Student: The target is ribosome-binding factor A from Arthrobacter.

Target sequence: MADSARAAKLAQRIKVVVAEALRRTVKDPRVDGITVTDARVTNDLQHATVYYTVFGDETAQSEAKIGLERAKGVLRAEVGKNITVRLTPTLEFVADVIPENASNLEALLRVAKERDAKLAELSAGAEFAGEADPYKKDEEDAE

Starting minibinder: SLEEIERLFRELIAVGPGSPAEVRRAERLLIRLYRLLNRYAFDPAAALIAKLFRAVSAQPDGGDESFQRGYRKVAEAILRVFQAERALQ

A model of the two together, with the target as the first chain:
Amino acid sequence: MADSARAAKLAQRIKVVVAEALRRTVKDPRVDGITVTDARVTNDLQHATVYYTVFGDETAQSEAKIGLERAKGVLRAEVGKNITVRLTPTLEFVADVIPENASNLEALLRVAKERDAKLAELSAGAEFAGEADPYKKDEEDAE
Amino acid sequence: SLEEIERLFRELIAVGPGSPAEVRRAERLLIRLYRLLNRYAFDPAAALIAKLFRAVSAQPDGGDESFQRGYRKVAEAILRVFQAERALQ
């Protein structure tokens, strides 16, 4: 059975693959303003949730949602090409939204400071990526 | 270039979106920053820029002193996120 560590490693791999596919593979302009922010995978490795932000107003947010739903099959196929588990997880997309008022800045500042601190921790203990990712497909990702 | 990204951040920090004209200038800087950060795959910083863009655009007439102070603090924090990401690469 999968455990939480395996799910977390797979989620990180899915995050990278989906972000890259949105930049290079999906040609729909509605996804141009999407940034992937996080991914989570259930412990049975069957369901992935990809969190994203959208650059732009509410129209851009609506268009991005449509673009993601239309691209879901292509994105899942890209994930399947780039991981080694038996079954490719399903993909669901959840927008990472914050209400747009003055209190948003306090929440945003908190998130930015958390992100800065987390990256500083990674810098202090930095290691090269690659061989530590057990779900990465051998050599096929080099393309 | 990466030097261009830091220059744009400094311009962004200096804007102080307290008027419609300053809001539009901040928006233009945020668009340029987002495009560059996304191009170079600085995703944590790019996501934060997208959120700041929405907060600025929600104040089309410009924000009060409290908003402008929060804006500067956020812009500075995002610059630090970018710098931390850059150090990992």

All structures here are predicted, and the binding outcomes are computed from them, not measured.

In the first trial, are the binder replacements I to R at position 49 and K to R at position 73 harmful or helpful to the complex?

Tutor: Very harmful, the prediction says. Binder I49 grazes target F55, and binder K73 rests on target L109, but the variant has no reliable placement. Putting a charge in place of a hydrophobic isoleucine may be the more disruptive change, though neither is tested alone.

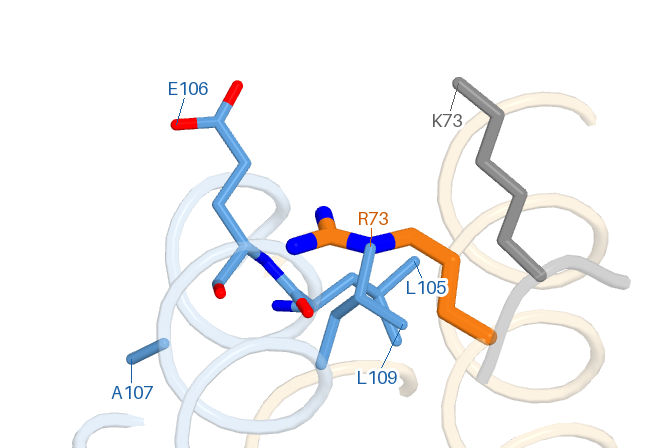
K to R at position 73, overlaid on the earlier pose near target L105, E106 and L109, with the old side chain gray, the new one orange and target residues blue. The close-ups each come from a single predicted structure, whose polar contacts are dashed; the text goes by what most predictions agree on, which may be fewer bonds.

Student: Take D to N at position 43, A to K at position 47, F to R at position 53 and A to S at position 84. Is the effect on affinity positive, negative or null?

Tutor: Strongly negative, as modelled. Binder D43 forms a salt bridge with target R23, while binder A47, F53 and A84 lie against target T35, F55 and L119, respectively. Losing an acid and making those nonpolar positions polar plausibly explains why no dependable complex emerges.

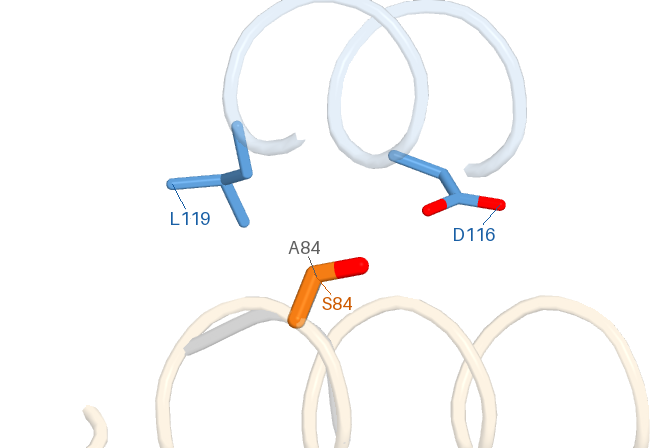
A to S at position 84, overlaid on the earlier pose near target D116 and L119.

Student: Is the variant with A to S at position 46 and L to E at position 48 worth pursuing for binding?

Tutor: No, it is predicted to bind far worse. Binder A46 hardly reaches target T35, whereas binder L48 presses on target A112. The new contacts are uncertain, but a glutamate would probably pay dearly for shedding water in that nonpolar spot.

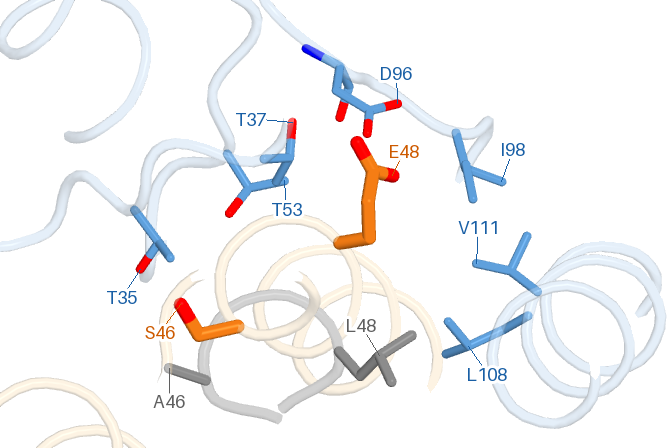
L to E at position 48 and A to S at position 46, overlaid on the earlier pose near target T35, L108 and V111.

Student: With D to R at position 43 and F to M at position 67, does the binder hold more tightly or more loosely?

Tutor: Much more loosely, by prediction. Binder D43 pairs with target R23, and binder F67 covers target L105. The variant cannot be placed with confidence. Arginine facing arginine suggests repulsion, though losing the aromatic ring may also matter.

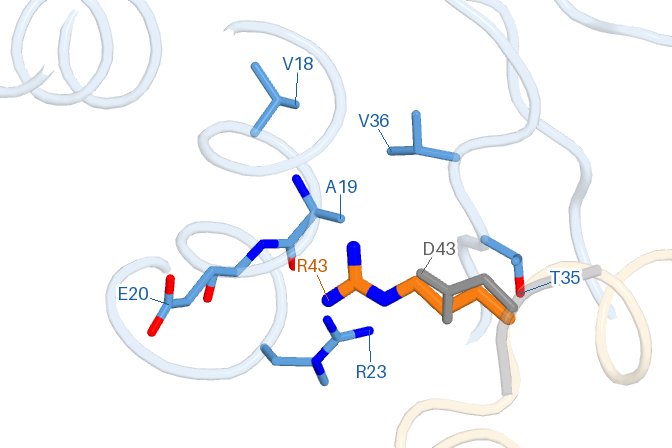
D to R at position 43, overlaid on the earlier pose near target R23 and T35.

Student: If K to E at position 73 goes into the binder, is the complex more or less stable?

Tutor: More stable in the model, so this becomes the best design so far. Both side chains, on the binder's fourth helix, lean on target L109. Elsewhere, binder Y34 gains a hydrogen bond to the backbone of target I34, and binder R54 loses one to that of target V54. These contacts don't reveal why reversing the charge helps.

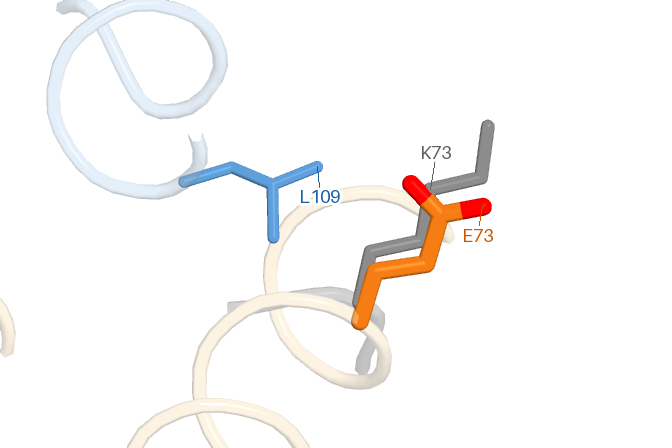
K to E at position 73, beside target L109.

Student: Does V to I at position 23 with A to R at position 47 bring a gain in affinity?

Tutor: No, predicted affinity falls steeply. Binder V23 has no consistent target contact, while binder A47 sits against T35 on a target strand. No trustworthy arrangement results, most likely because arginine is too large for the alanine's space.

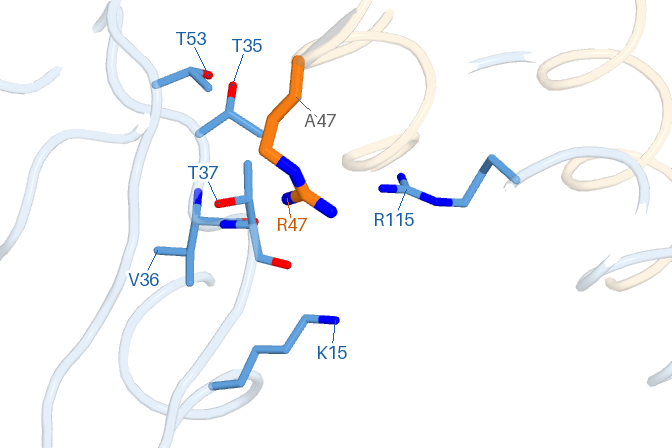
A to R at position 47, overlaid on the earlier pose near target T35, T53 and R115.

Student: Is V to Y at position 74 harmful or helpful?

Tutor: Neither; the computed effect is roughly neutral. The valine meets L105, L108 and L109 on a target helix, and the tyrosine trades L105 for A112. Binder R54 and V81 gain packing, but binder R80 loses its salt bridge with target D116. The changes may cancel, and valine stays.

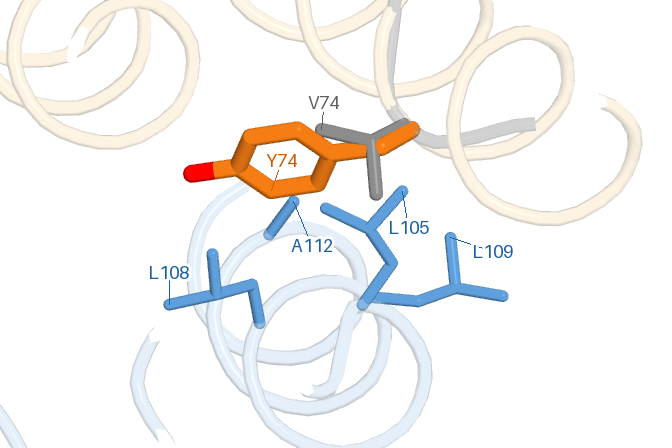
V to Y at position 74, with target L105, L108, L109 and A112.

Student: Is the effect of N to F at position 38 positive, negative or null?

Tutor: Negative for predicted affinity. The asparagine, on the binder's second helix, only skims target R23, D32 and I34. Phenylalanine does little more, also brushing T35, and binder Y34 loses its hydrogen bond to the target I34 backbone. This largely polar patch seems to offer the ring little.

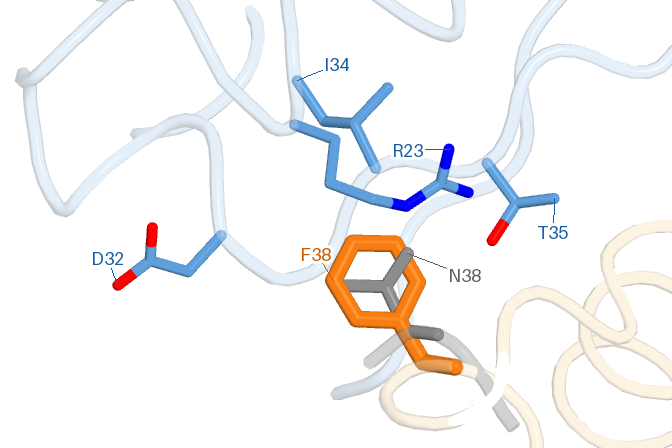
N to F at position 38, with target R23, D32, I34 and T35.

Student: Consider Y to K at position 34, I to M at position 49, K to N at position 51 and F to W at position 53. Is that variant worth pursuing?

Tutor: No, it is expected to bind far worse. Binder Y34 hydrogen-bonds to target G33, I34 and T35, binder K51 pairs with target D96, and binder F53 lies on target F55, which binder I49 grazes. Disturbing so much at once may be why the variant has no convincing fit.

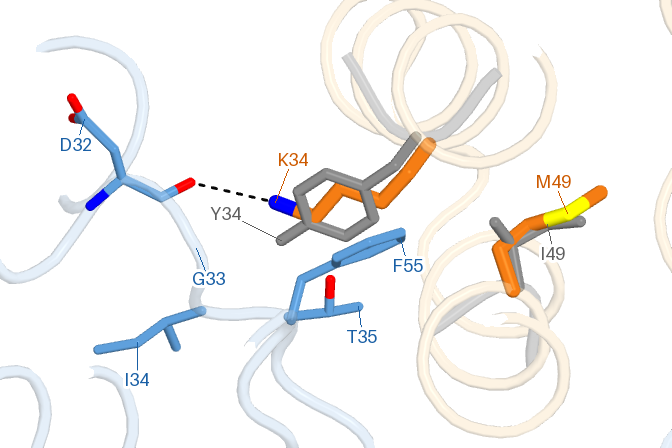
Y to K at position 34 and I to M at position 49, near target G33, I34, T35 and F55.

Student: Is binding tighter or looser with D to E at position 43, L to E at position 48, F to N at position 53 and A to L at position 84?

Tutor: Far looser, as predicted. Position 43 stays acidic and position 84 nonpolar, but the binder gives up the leucine against target V111 and A112 and the ring against target F55 and G56. Lost hydrophobic packing is a reasonable guess, with no reliable structure to confirm it.

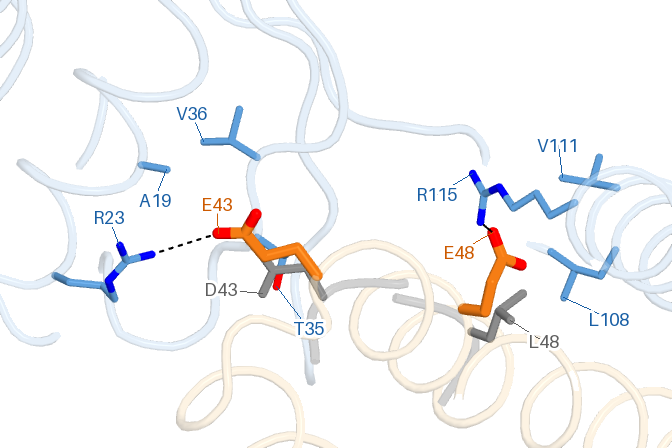
D to E at position 43 and L to E at position 48, near target R23, T35, V111 and R115.

Student: Is the complex more or less stable with L to M at position 30, A to L at position 47, F to Q at position 53 and G to L at position 70?

Tutor: Less stable, in the prediction. Binder M30 and Q53 keep contact with target F55, and Q53 hydrogen-bonds to the target G56 backbone. Binder position 47 switches from target T35 to T53, and binder L70 reaches target L105 and E106. The added contacts may not repay a lost ring or crowding at position 47.

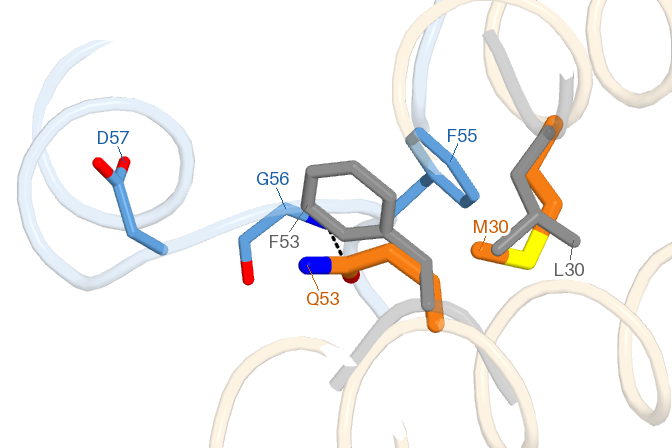
F to Q at position 53 and L to M at position 30, with target F55, G56 and D57.

Student: Does I to E at position 31 with F to Y at position 53 raise affinity?

Tutor: Yes, predicted affinity improves, and both are carried forward. As before, both positions touch target F55, and position 53 also meets target G56. Tyrosine keeps the ring and adds a hydroxyl that may suit the edge of this target loop, but the unchanged contacts don't explain the gain.

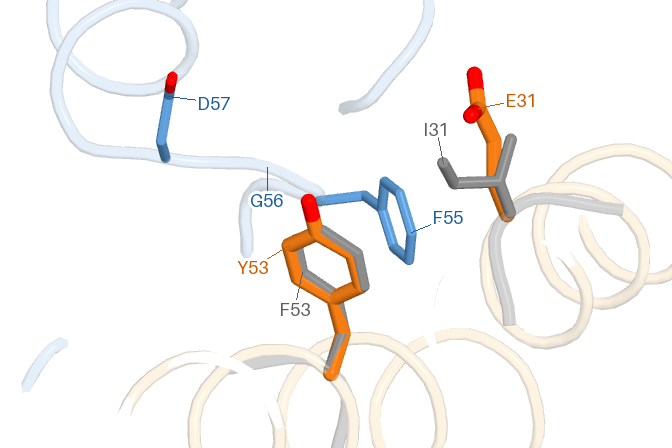
F to Y at position 53 and I to E at position 31, with target F55, G56 and D57.

Student: Together, are E to A at position 31, Y to H at position 34, Y to S at position 71 and V to L at position 74 harmful or helpful?

Tutor: Helpful, as modelled, making this the best design so far. Binder A31 still meets target F55. Binder H34 keeps tyrosine's packing and its hydrogen bond to target T35 but drops the backbone bonds, while binder N38 gains hydrogen bonds to target T35 and the I34 backbone. Binder position 71 remains marginal, and L74 holds target L108 and L109 without L105. Perhaps the smaller histidine lets N38 settle in, but no replacement can be credited alone.

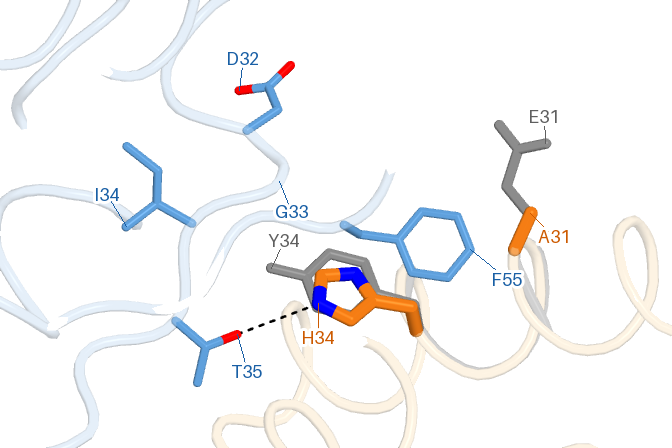
Y to H at position 34 and E to A at position 31, with target G33, I34, T35 and F55.

Student: Is the effect of A to Q at position 41 positive, negative or null?

Tutor: Negative for computed affinity. The alanine, in a binder loop, just brushes target R23. Glutamine lies against R23 and hydrogen-bonds to target E20, so the contacts don't account for the decline. Fixing a flexible side chain in place may cost more than it returns.

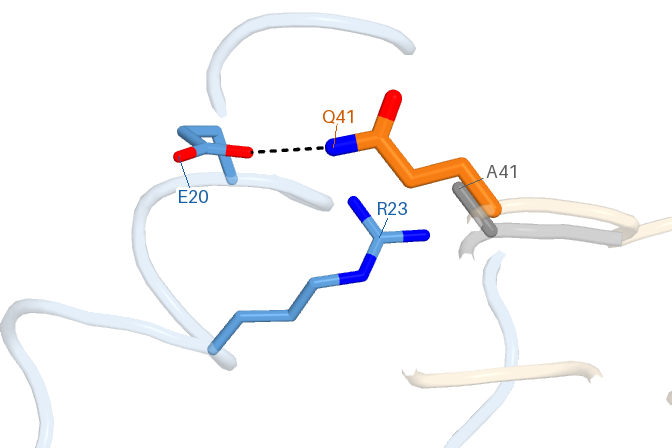
A to Q at position 41, with target E20 and R23.

Student: Is A to N at position 50 with R to Y at position 54 worth pursuing?

Tutor: No, modelled binding is far worse. Binder N50 keeps alanine's contact with target F55 and hydrogen-bonds to target T53 and V54. Binder Y54 bonds to target V54, G56 and Q61. However, arginine's salt bridge with target E58 disappears, as does binder N38's bond to the target D32 backbone. The new hydrogen bonds may merely replace ones made with water.

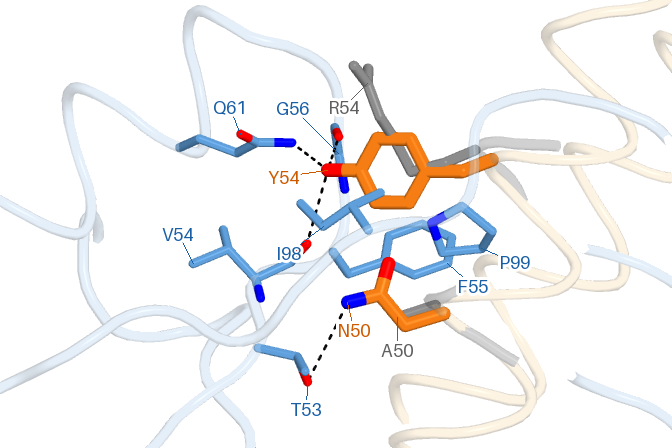
R to Y at position 54 and A to N at position 50, with target T53, V54, F55, G56 and Q61.

Student: Is binding tighter or looser with A to K at position 41, P to I at position 44, A to K at position 47 and K to Q at position 51?

Tutor: Much looser, the model suggests. The binder loses the proline against target R115 and the charge paired with target D96, while lysines replace alanines near target R23 and T35. Repulsion and crowding are both plausible, but the variant's placement is too uncertain to tell.

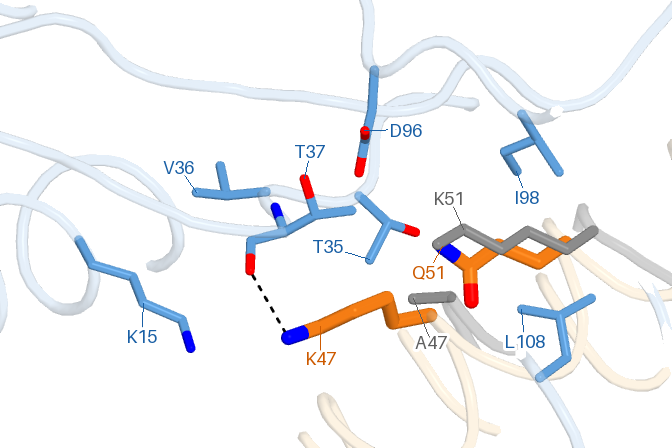
K to Q at position 51 and A to K at position 47, near target T35, D96, I98 and L108.

Student: If N to H at position 38 and A to S at position 47 go in, is the complex more or less stable?

Tutor: Far less stable, by prediction. Binder H38 keeps asparagine's hydrogen bond to the target D32 backbone but loses those to I34 and T35. Binder S47 stays on target T35, adds T53 and bonds to R115, whose other contacts shift. The broken network at position 38 is a likely cause, though serine may contribute.

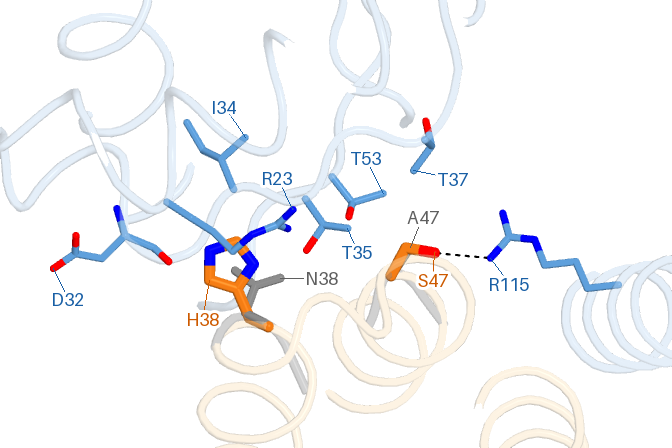
N to H at position 38 and A to S at position 47, with target D32, I34, T35, T53 and R115.

Student: Does K to H at position 51 with L to V at position 74 bring a gain in affinity?

Tutor: No, predicted affinity is about unchanged, and neither is kept. Histidine gives up the salt bridge with target D96 but adds target T53 and V97 to its packing, and valine regains target L105. Extra packing may offset the lost charge pair.

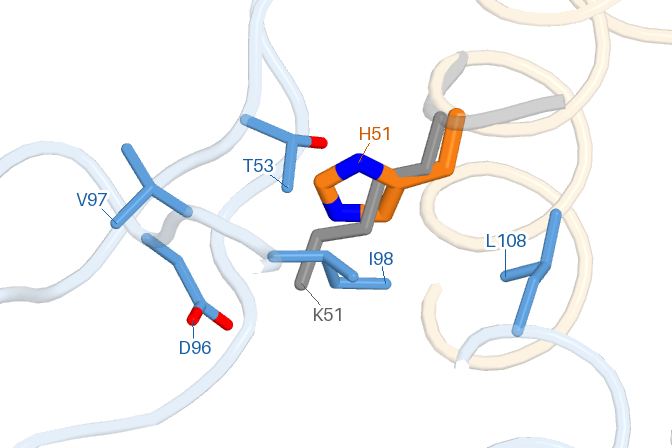
K to H at position 51, with target T53, D96, V97, I98 and L108.

Student: Are A to M at position 46 and I to V at position 49 harmful or helpful?

Tutor: Very harmful, as computed. Methionine presses on target T35, which alanine only grazes, and valine loses isoleucine's faint contact with target F55. Binder N38 trades its hydrogen bonds to target D32, I34 and T35 for one to R23. Bulk beside T35 may be displacing it.

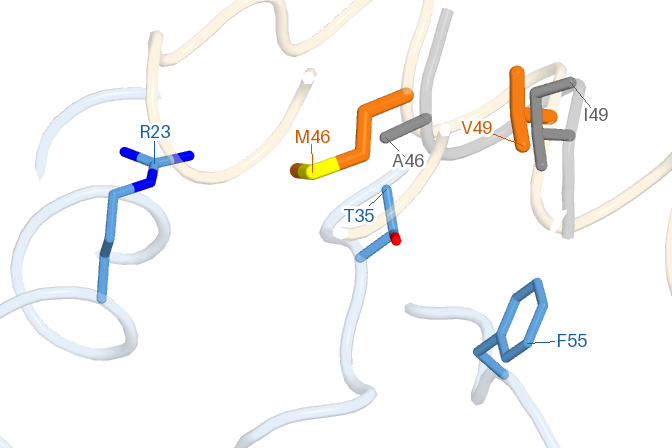
A to M at position 46 and I to V at position 49, with target R23, T35 and F55.

Student: Which design comes out best overall?

Tutor: The one from the thirteenth trial, which has a confidently modelled interface and is predicted to bind far better than the start. Its net replacements are I to A at position 31, Y to H at position 34, F to Y at position 53, Y to S at position 71, K to E at position 73 and V to L at position 74.

Its sequence: SLEEIERLFRELIAVGPGSPAEVRRAERLLARLHRLLNRYAFDPAAALIAKLYRAVSAQPDGGDESFQRGSRELAEAILRVFQAERALQ

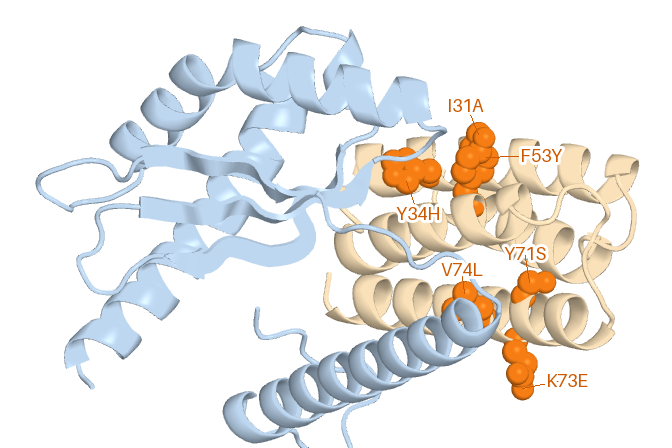
The whole final complex, with the target pale blue, the binder pale orange and side chains that differ from the start as orange spheres.

Student: What does this target want from a binder?

Tutor: The predictions favor surrounding target F55 with binder L30, A31, H34 and A50, plus phenylalanine or tyrosine at position 53. Beside that patch, they favor compact hydrogen-bonding side chains, binder H34 and N38, facing target D32 through T35, with alanines at binder positions 46 and 47 apparently leaving room.

Along the target helix from L105 to S123, they favor mostly nonpolar packing from binder P44, L48, F67, L74, V81, A84 and L88, with some freedom at position 74 and glutamate over lysine at position 73. Binder D43, K51, R54 and R80 complement target R23, D96, E58 and D116, although the bridges from K51 and R80 look exchangeable for packing.

They disfavor enlarging binder positions 46 and 47, placing charge at 48 or 49, removing the acid at 43 and putting a ring at 38, though most of this is inferred from combined replacements. Above all, they favor preserving the existing network over simply adding contacts.